The target was an Asp23/Gls24 family envelope stress response protein from Actinomycetota.

Target sequence: MSHDGHLIEGAGGSIRISGEALAGLVVTAAELVDGARVRRPRRGLDVTVKDASVHVTVEVAARYGAVLPELGDAIQRSVTEALRAATGLEVDGVDVAIEELDR

Starting nanobody (VHH) binder, numbered sequentially along the chain: EVQLVESGGGVVQPGGSLRLSCAASGFTFSSQVMYWYRQAAGIERELIASISSSGKTRYVDSVKGRFTISRDNSENTMYLQMNSLRAEDTGLYYCASFLVDSSGLFPDLLLYWGQGTLVTVSS

The two are predicted to dock like this:
């Protein structure tokens, strides 16, 4: 493995990204957005990978008083960037469902 | 067992051309998206091109217009035609594929890659 700046040929290899790790990445990226909390990360989160594209649906609670379209856009950008960085896959869309307002 | 074997690398002058090949086995090649990655010394591996099962191609900006990815599903082989090569194209070139396991609550992703083939662009 060429971590120190030297190129070496390997025997080939594989990396597994578990579905739980992928889901955790989405939750973390969404919650980096101020005013957002992911709801029900096992039931309210959907991650689908098809033809090298990732599509996500995530349920969030928004801080009371948040400007909801701006919050949604910020969550979409954060999740999109995290998925691209981690997987190199295209991100087809991130559907954000604001299902609760936190007081 | 999944195997990906790259070939066709070598030493060329700037402005030259090379054609890389990737021979695939151990999975249903025709149904998978295939990728080319490259790795220069001291730099992390980067995705440079992809081709879908239906032949739709995508490229990063730095190679767009100079490189062409293609596939021959009857030979289980992917190609990268590299034209107008530059010194910054020097590196180890890998073919890769993601396999998706959707049996769990969330999909597992399995990225496989070969040994790589070395491309050196030097005057």
């Amino acid at each position: 493995m060429s971590h120190d700046g030297h190129l070496i040929e390997g025997a080939g290899g594989s990396i597994r990204i578990s579905g739980e790790a992928l889901a955790g990445l989405v939750v973390t990226a969404a919650e980096l957005v101020d005013g957002a909390r992911v709801r029900r990360p096992r039931r309210g989160l959907d991650v689908t990978v098809k033809d090298a594209s990732v599509h996500v649906t995530v349920e969030v609670a928004a801080r009371y008083g948040a400007v909801l379209p701006e919050l949604g856009d910020a969550i979409q950008r954060s999740v999109t960037e995290a998925l691209r960085a981690a997987t190199g896959l295209e991100v087809d869309g991130v559907d954000v469902a604001i299902e609760e307002l936190d007081r | 067992e999944v195997q990906l074997v790259e070939s066709g690398g070598g030493v060329v002058q700037p402005g030259g051309s090379l054609r890389l090949s990737c021979a695939a086995s151990g999975f249903t090649f025709s149904s998978q998206v295939m990728y080319w990655y490259r790795q220069a010394a001291g730099i992390e591996r980067e995705l440079i091109a992809s081709i879908s099962s239906s032949g739709k191609t995508r490229y990063v900006d730095s190679v767009k217009g100079r490189f062409t990815i293609s596939r021959d599903n009857s030979e289980n082989t992917m190609y990268l035609q590299m034209n107008s090569l530059r010194a910054e194209d020097t590196g180890l070139y890998y073919c890769a594929s993601f396999l998706v396991d959707s049996s769990g609550l969330f999909p597992d992703l399995l990225l496989y890659w070969g040994q790589g083939t070395l491309v050196t662009v030097s005057s």

All structures and binding outcomes described here were computed rather than measured.

The first mutant, L109H+Y112T, changed two residues in the binder's CDR3. Leu109 had formed a backbone hydrogen bond with target Ile17 and packed against target Ile17, Leu22, Val49 and Thr87, while Tyr112 had rested on target Ser14. With both edits installed, the nanobody was predicted to be an inferior binder, and the starting design remained the parent sequence. The mutant could not be placed reliably on the target. A polar histidine probably suited the largely hydrophobic site poorly, although the effects of the two edits were not separated.

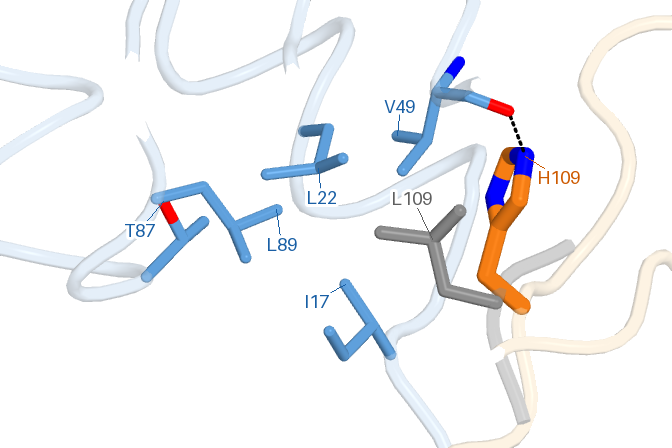
L109H is shown with target Ile17, Leu22, Val49, Thr87 and Leu89, with the old side chain in gray, the new one in orange and target residues in blue. Only one of the repeated predictions is pictured each time, with dashes for its possible hydrogen bonds; the description keeps to bonds found in a majority of the models.

Y35M replaced a CDR1 tyrosine that had only grazed target Leu89. This mutant was predicted to bind more tightly than the parent sequence, and the edit was carried forward. Met35 made no lasting contact itself, but binder Ser52 now packed against target Asp51, and binder Ser53 hydrogen-bonded to the same aspartate. Binder Val33, Phe98 and Pro107 lost their packing with target Ala52, Thr87 and Val49, respectively. Removing the bulky ring may have let CDR2 settle against the target loop carrying Asp51.

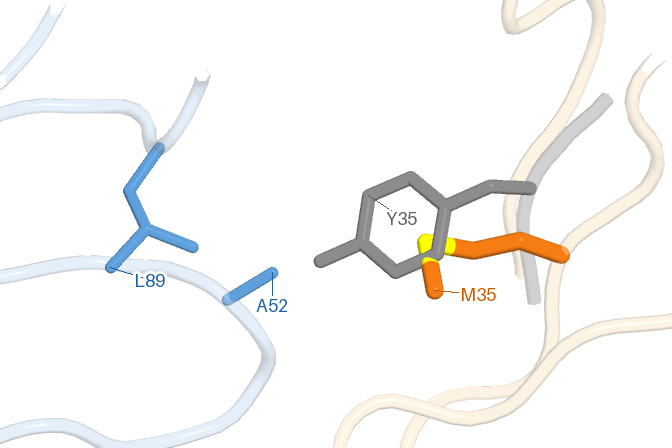
Y35M is shown with target Ala52 and Leu89.

D108M removed a CDR3 aspartate that had lain against target Arg16 and Ser18, forming a salt bridge with the arginine and a hydrogen bond to the backbone of target Gly19. After the edit, the binder showed a large loss in predicted affinity relative to the parent sequence. No dependable model of the complex emerged. Methionine has no charge and accepts hydrogen bonds poorly, so it probably could not stand in for a carboxylate at this polar site.

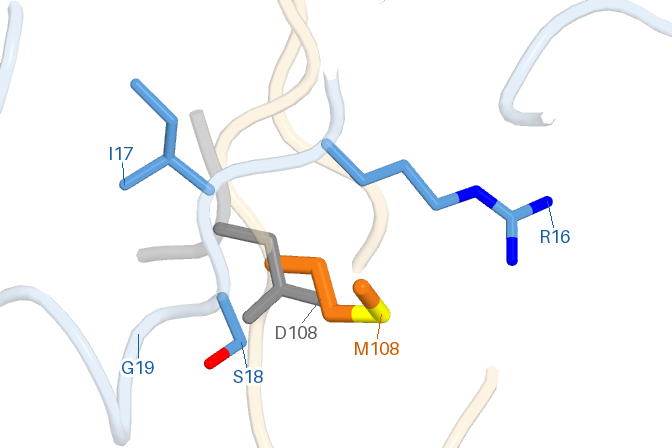
D108M is shown with target Arg16, Ile17, Ser18 and Gly19.

Q32Y changed a CDR1 glutamine that had made only light contact with target Asp51. The edit was a predicted gain for binding and joined Y35M in the parent sequence. Tyr32 touched the aspartate just as lightly, and elsewhere binder Leu109 gained packing against target Leu89. The ring may have helped to shape CDR1, but its direct contacts did not explain the gain.

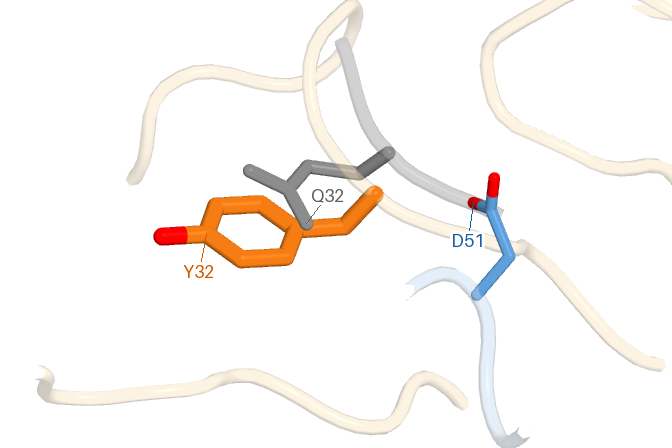
Q32Y is shown beside target Asp51.

L109T shortened the binder leucine that had sat among target Leu22, Val49, Thr87 and Leu89. With threonine installed, the nanobody was modelled as a far poorer binder than the parent sequence. Thr109 kept the backbone hydrogen bond with target Ile17 but none of the packing. Backbone pairing alone therefore seemed insufficient, with threonine probably too short and polar to fill the hydrophobic pocket.

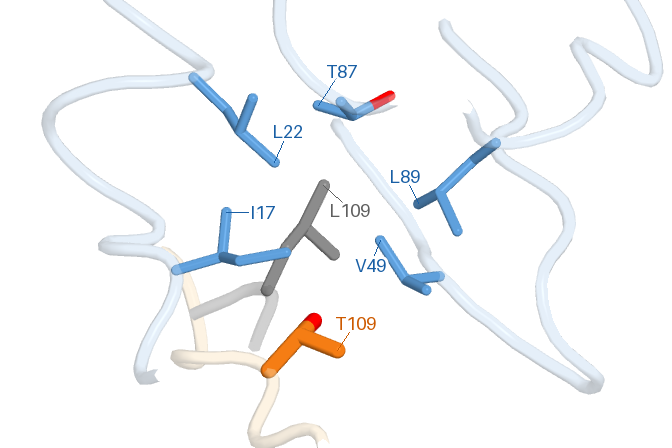
L109T is shown with target Ile17, Leu22, Val49, Thr87 and Leu89.

S31D put a negative charge in place of a CDR1 serine that had brushed target Lys50 and Asp51. The mutant was predicted to bind about as tightly as the parent sequence and was not kept. Asp31 made a backbone hydrogen bond to target Lys50, while binder Ser53 lost its hydrogen bond to that lysine. The changes may have offset each other.

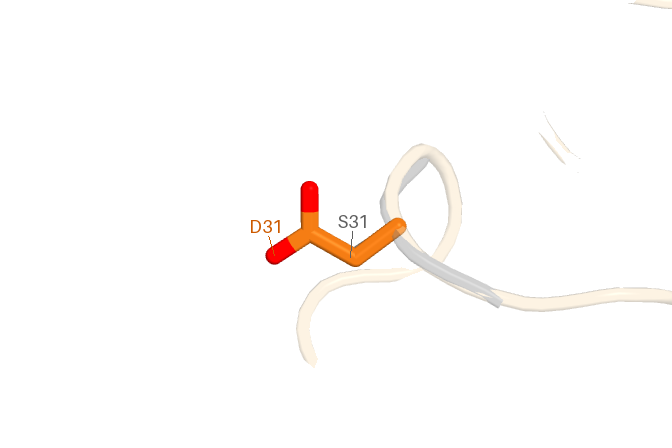
S31D is shown with no target residue close enough to be drawn.

F106S removed the CDR3 ring that had packed against target Gly19 and Ala23 in a helix and target Leu45 and Val47 in a strand. After the edit, computed affinity fell far below that of the parent sequence, and the binder's position on the target became uncertain. The phenylalanine had probably served as a hydrophobic anchor between helix and strand, a space that a small, polar serine could not fill.

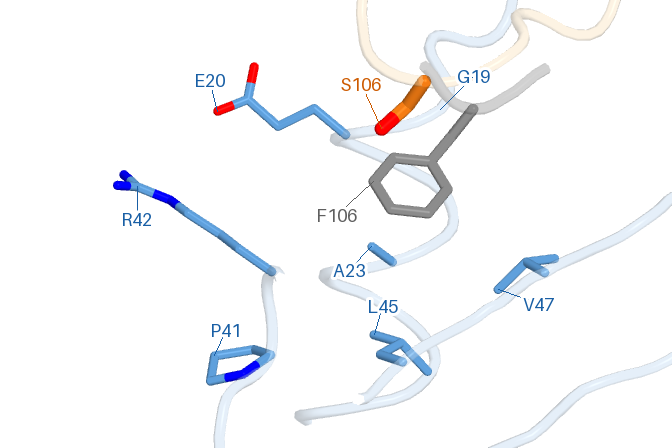
F106S is shown with target Gly19, Ala23, Leu45, Val47 and nearby residues.

Y32K replaced the recently added binder tyrosine, which had only skimmed target Asp51. The edit was a predicted loss for binding, so Tyr32 stayed. Despite its opposite charge, Lys32 formed no salt bridge with the aspartate and hardly touched it. Binder Ser53 lost its hydrogen bond to target Lys50, and binder Phe98 and Leu109 lost packing with target Ala52 and Leu89, respectively. Position 32 seemed to act indirectly, perhaps through the seating of the neighboring loops.

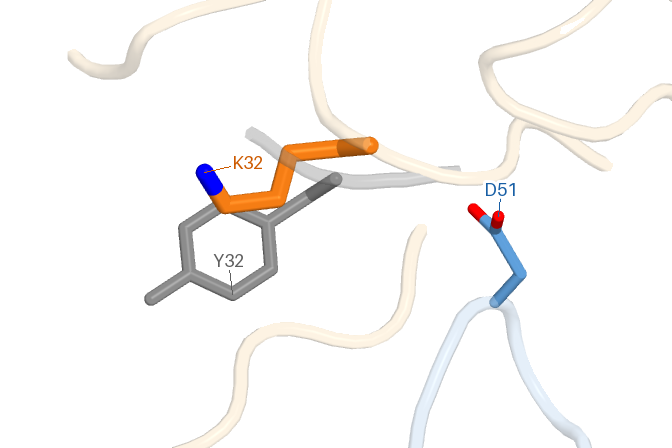
Y32K is shown beside target Asp51.

Y112L exchanged the CDR3 tyrosine that had rested on target Ser14. With leucine installed, the binder was predicted to be equivalent to the parent sequence, which was retained. Leu112 only grazed target Gly13 and Ser14, while binder Leu110 picked up packing on that serine. The salt bridge from binder Asp108 to target Arg16 disappeared, as did the contact from binder Leu109 to target Leu89. Neither these interactions nor the aromatic ring appeared indispensable in this setting.

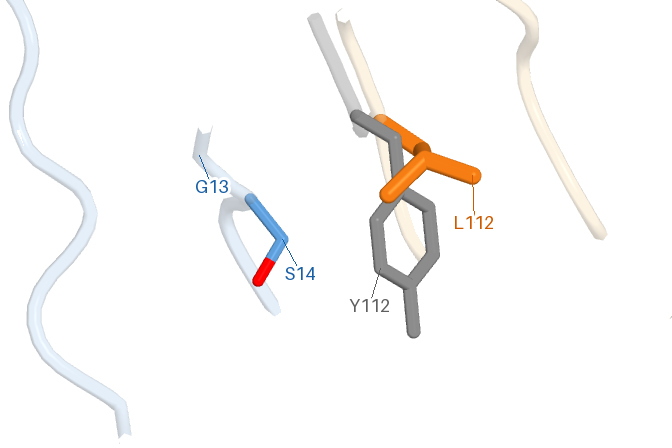
Y112L is shown with target Gly13 and Ser14.

V33L+F98L altered CDR1 and CDR3 together. Val33 had packed against target Asp51 and Ala52 and made a backbone hydrogen bond to the aspartate, and Phe98 had contacted target Ala52 and Leu89. The mutant was expected to bind about as tightly as the parent sequence and was not carried forward. Leu33 reproduced the valine's contacts, Leu98 only brushed target Asp51 and Leu89, and binder Leu109 lost its packing on target Leu89. Both positions seemed to tolerate a different hydrophobic side chain, at least in combination.

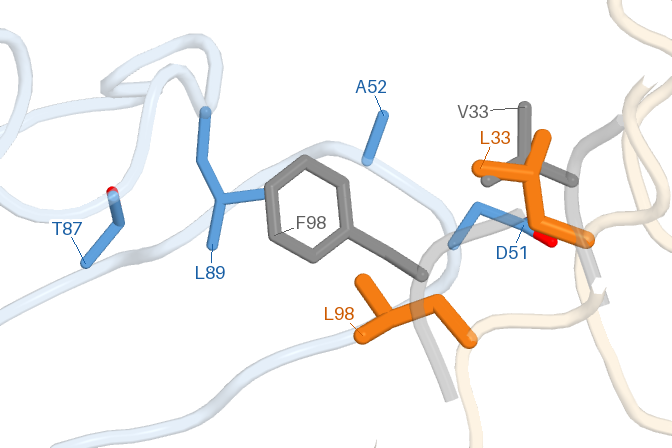
V33L+F98L is shown with target Asp51, Ala52, Thr87 and Leu89.

S53K replaced the CDR2 serine that had hydrogen-bonded to target Lys50 and Asp51. After the edit, the binder showed a steep drop in predicted affinity relative to the parent sequence. Lys53 made none of those bonds and scarcely touched the aspartate. Binder Val33 also lost its backbone bond to target Asp51, and binder Leu109 its packing on target Leu89. A long side chain probably could not fit where the small hydroxyl had, and repulsion from target Lys50 may have added to the cost.

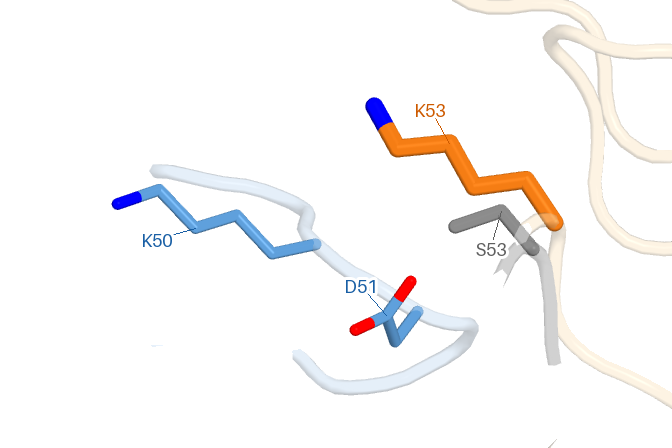
S53K is shown with target Lys50 and Asp51.

L109W enlarged the binder leucine that had nestled against target Leu22, Val49, Thr87 and Leu89. The edit was a large predicted loss for binding. Trp109 kept the backbone bond with target Ile17 and most of the packing, giving up target Thr87 and reaching target Val47 and Val54. Binder Phe106 and Pro107, however, both lost contact with target Val47. New contacts from binder Phe106 to target Glu20 and binder Gln115 to target Gly10 evidently did not compensate. The indole probably crowded its CDR3 neighbors off their shared hydrophobic surface.

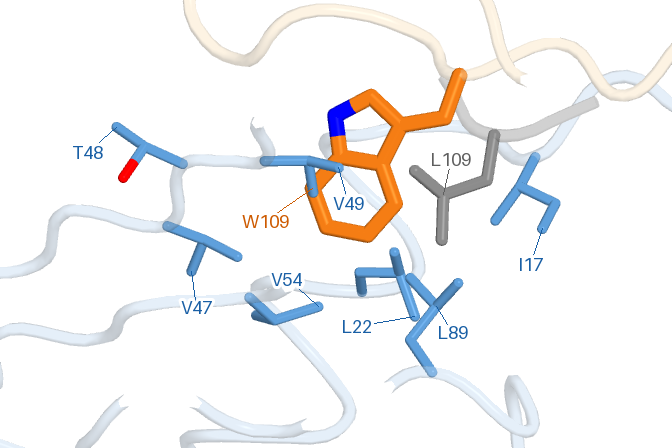
L109W is shown with target Ile17, Leu22, Val47, Thr48, Val49, Val54 and Leu89.

F106L put an aliphatic side chain in place of the binder ring that had spanned target Gly19, Ala23, Leu45 and Val47. With this edit installed, the binder was predicted to be far inferior to the parent sequence. Leu106 reached only target Gly19, and binder Leu109 no longer packed against target Leu89. Hydrophobicity alone was apparently not enough, and the site seemed to need the length and flat face of the ring.

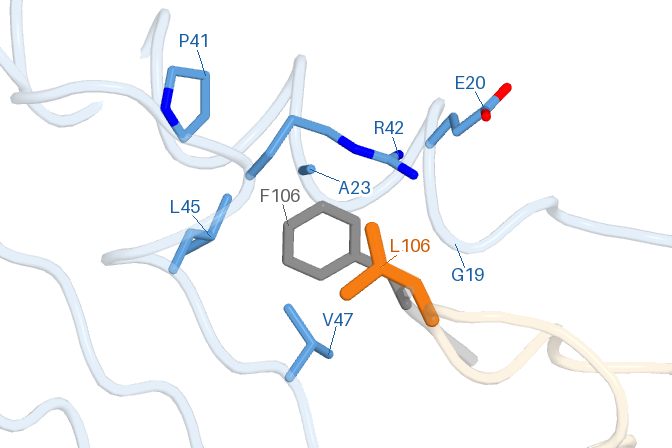
F106L is shown with target Gly19, Ala23, Leu45, Val47 and nearby residues.

S31K placed a positive charge where the binder's serine had lightly touched target Lys50 and Asp51. The mutant was computed to bind about as tightly as the parent sequence, which stayed unchanged. Lys31 made the same glancing contacts. Since neither charge had mattered here, this side chain probably faced mostly into solvent.

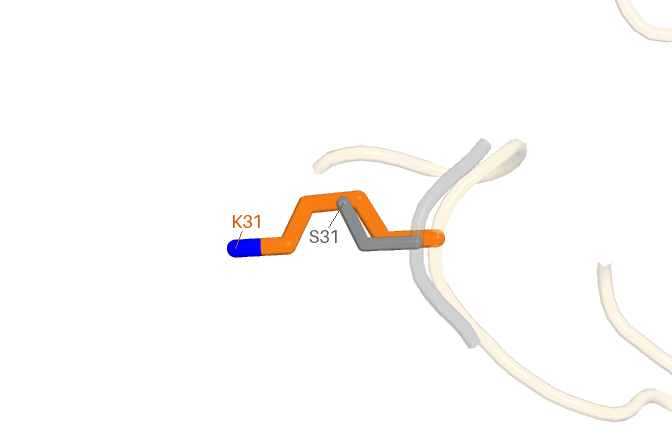
S31K is shown with no target residue near enough to be drawn.

F98L+D108E changed two CDR3 residues. Phe98 had packed against target Ala52 and Leu89, and Asp108 had formed a salt bridge with target Arg16, touched target Ser18 and hydrogen-bonded to the backbone of target Gly19. After these edits, the binder showed a gain in predicted affinity and became the parent sequence. Leu98 kept the Ala52 contact, and Glu108 kept only the packing and salt bridge with Arg16. Binder Pro107 gained packing against target Leu22 and Val49, while binder Leu109 lost target Leu89. The longer acid and smaller hydrophobic residue may together have let the proline sit closer, but neither edit was tested alone.

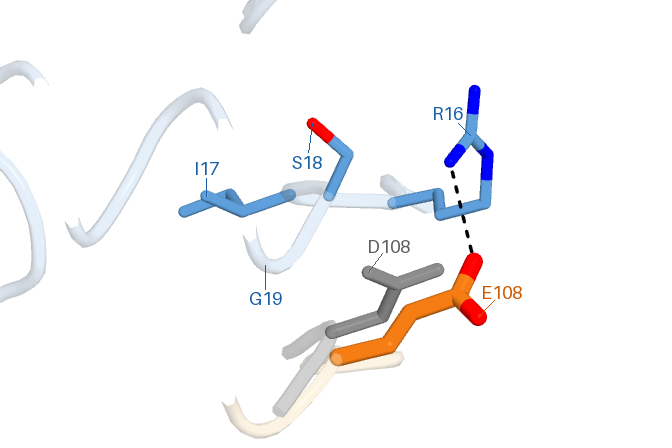
D108E is shown with target Arg16, Ile17, Ser18 and Gly19.

F106N+P107A replaced adjacent binder residues. Phe106 had covered target Gly19, Ala23, Leu45 and Val47, and Pro107 had lain against target Leu22, Val47 and Val49. The pair was a large predicted loss for binding, and no trustworthy bound arrangement was found. Losing the ring might have been enough, given the earlier mutants at 106, though removing proline could also have loosened the loop.

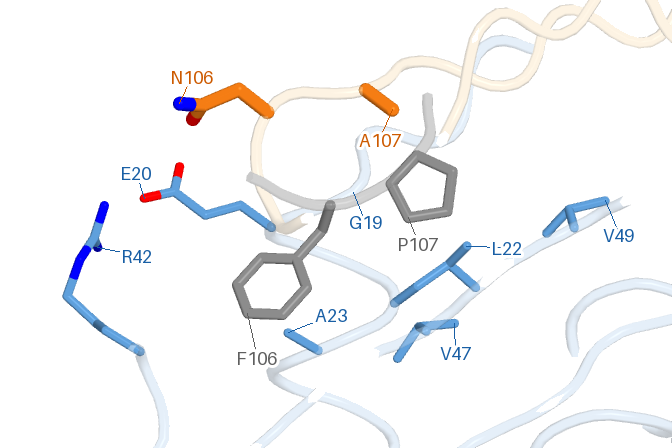
F106N+P107A is shown with target Gly19, Glu20, Leu22, Ala23, Arg42, Val47 and Val49.

S31R+Y112N changed the binder serine that had grazed target Lys50 and the tyrosine that had leaned on target Ser14. With both installed, the binder was modelled as equivalent to the parent sequence, and neither edit was kept. Arg31 had no persistent contact, while Asn112 hydrogen-bonded to target Ser14. Binder Met35 gained contact with target Ala52, and binder Tyr37 packed against target Gly88 and bonded to its backbone. Binder Val33, Ser52 and Ser53 meanwhile lost interactions with target Asp51, so the gains and losses may have balanced.

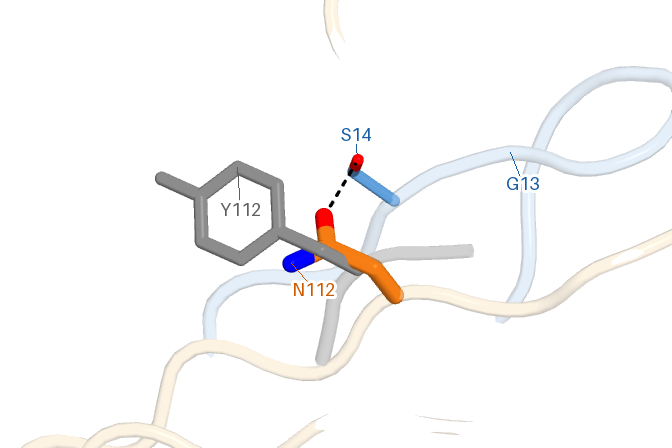
Y112N is shown with target Gly13 and Ser14.

F106S was made again, now in the parent sequence carrying Leu98 and Glu108, where the ring had still contacted target Gly19, Ala23, Leu45 and Val47. The mutant was predicted to bind much less tightly than the parent sequence and again had no well-defined placement. The added packing at binder Pro107 apparently could not substitute for the aromatic anchor.

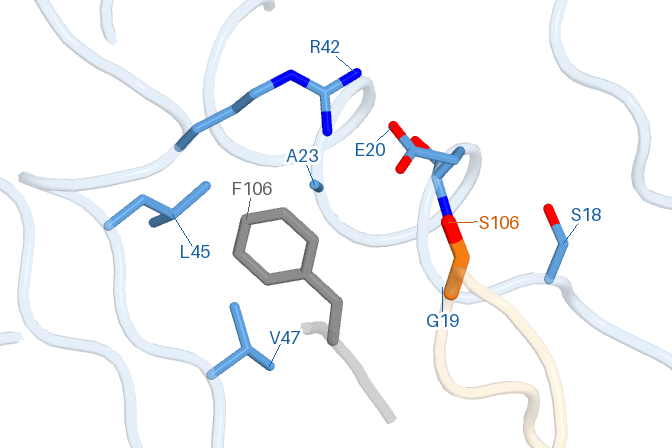
F106S is laid onto the earlier design's pose, with target Gly19, Ala23, Leu45, Val47 and nearby residues.

Y32S+E108D shrank the binder tyrosine that had brushed target Asp51 and shortened the glutamate that had formed a salt bridge with target Arg16. After these edits, the binder showed a loss in predicted affinity relative to the parent sequence. Ser32 made no stable contact, and Asp108 returned to target Ser18 and the Gly19 backbone without the salt bridge. Binder Val33, Ser52 and Ser53 lost interactions with target Asp51, while binder Val33 and Met35 gained packing on target Ala52 and binder Tyr37 bonded to the backbone of target Gly88. Either edit could have been responsible.

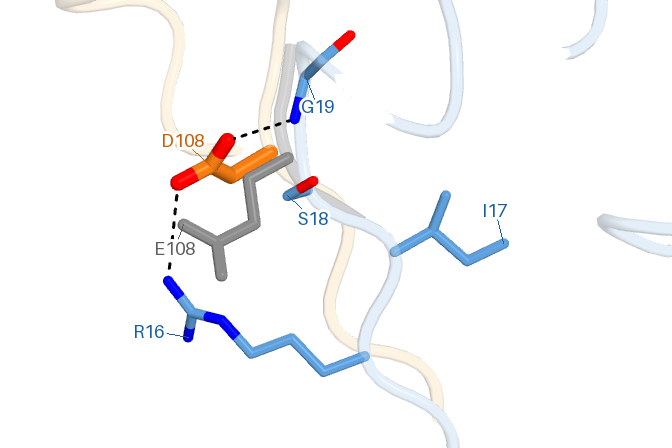
E108D is shown with target Arg16, Ile17, Ser18 and Gly19.

The best design overall carried Q32Y+Y35M+F98L+D108E. It was predicted to bind far better than the starting nanobody, and its interface was modelled with confidence.

Final sequence: EVQLVESGGGVVQPGGSLRLSCAASGFTFSSYVMMWYRQAAGIERELIASISSSGKTRYVDSVKGRFTISRDNSENTMYLQMNSLRAEDTGLYYCASLLVDSSGLFPELLLYWGQGTLVTVSS

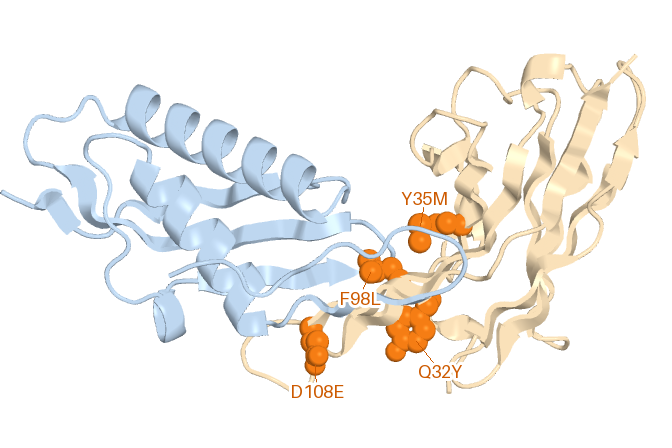
The final complex is shown with the target in pale blue, the binder in pale orange and the side chains that differ from the start as orange spheres.

Overall, the predictions favored a binder that paired its backbone along an edge of the target, with binder Leu109, Leu111, Trp113 and Gly114 bonded to target Ile17, Ile15, Gly13 and Gly12, respectively. Beside that pairing, they favored closely fitted hydrophobic side chains on the surface formed by target Leu22, Ala23, Leu45, Val47 and Val49: phenylalanine at binder position 106 and leucine at 109, supported by Pro107. The preferred polar residues were an acid at binder position 108 facing target Arg16, best as glutamate together with Leu98, and a small serine at 53 to bond with target Lys50 and Asp51.

At the binder's periphery, Tyr32 and Met35 were favored despite little direct contact, while positions 31 and 112 tolerated varied side chains. The changes to avoid, according to the predictions, were a smaller or polar residue at 106, a polar or oversized one at 109, removal of the acid at 108, and lysine at 32 or 53, even with a target aspartate nearby.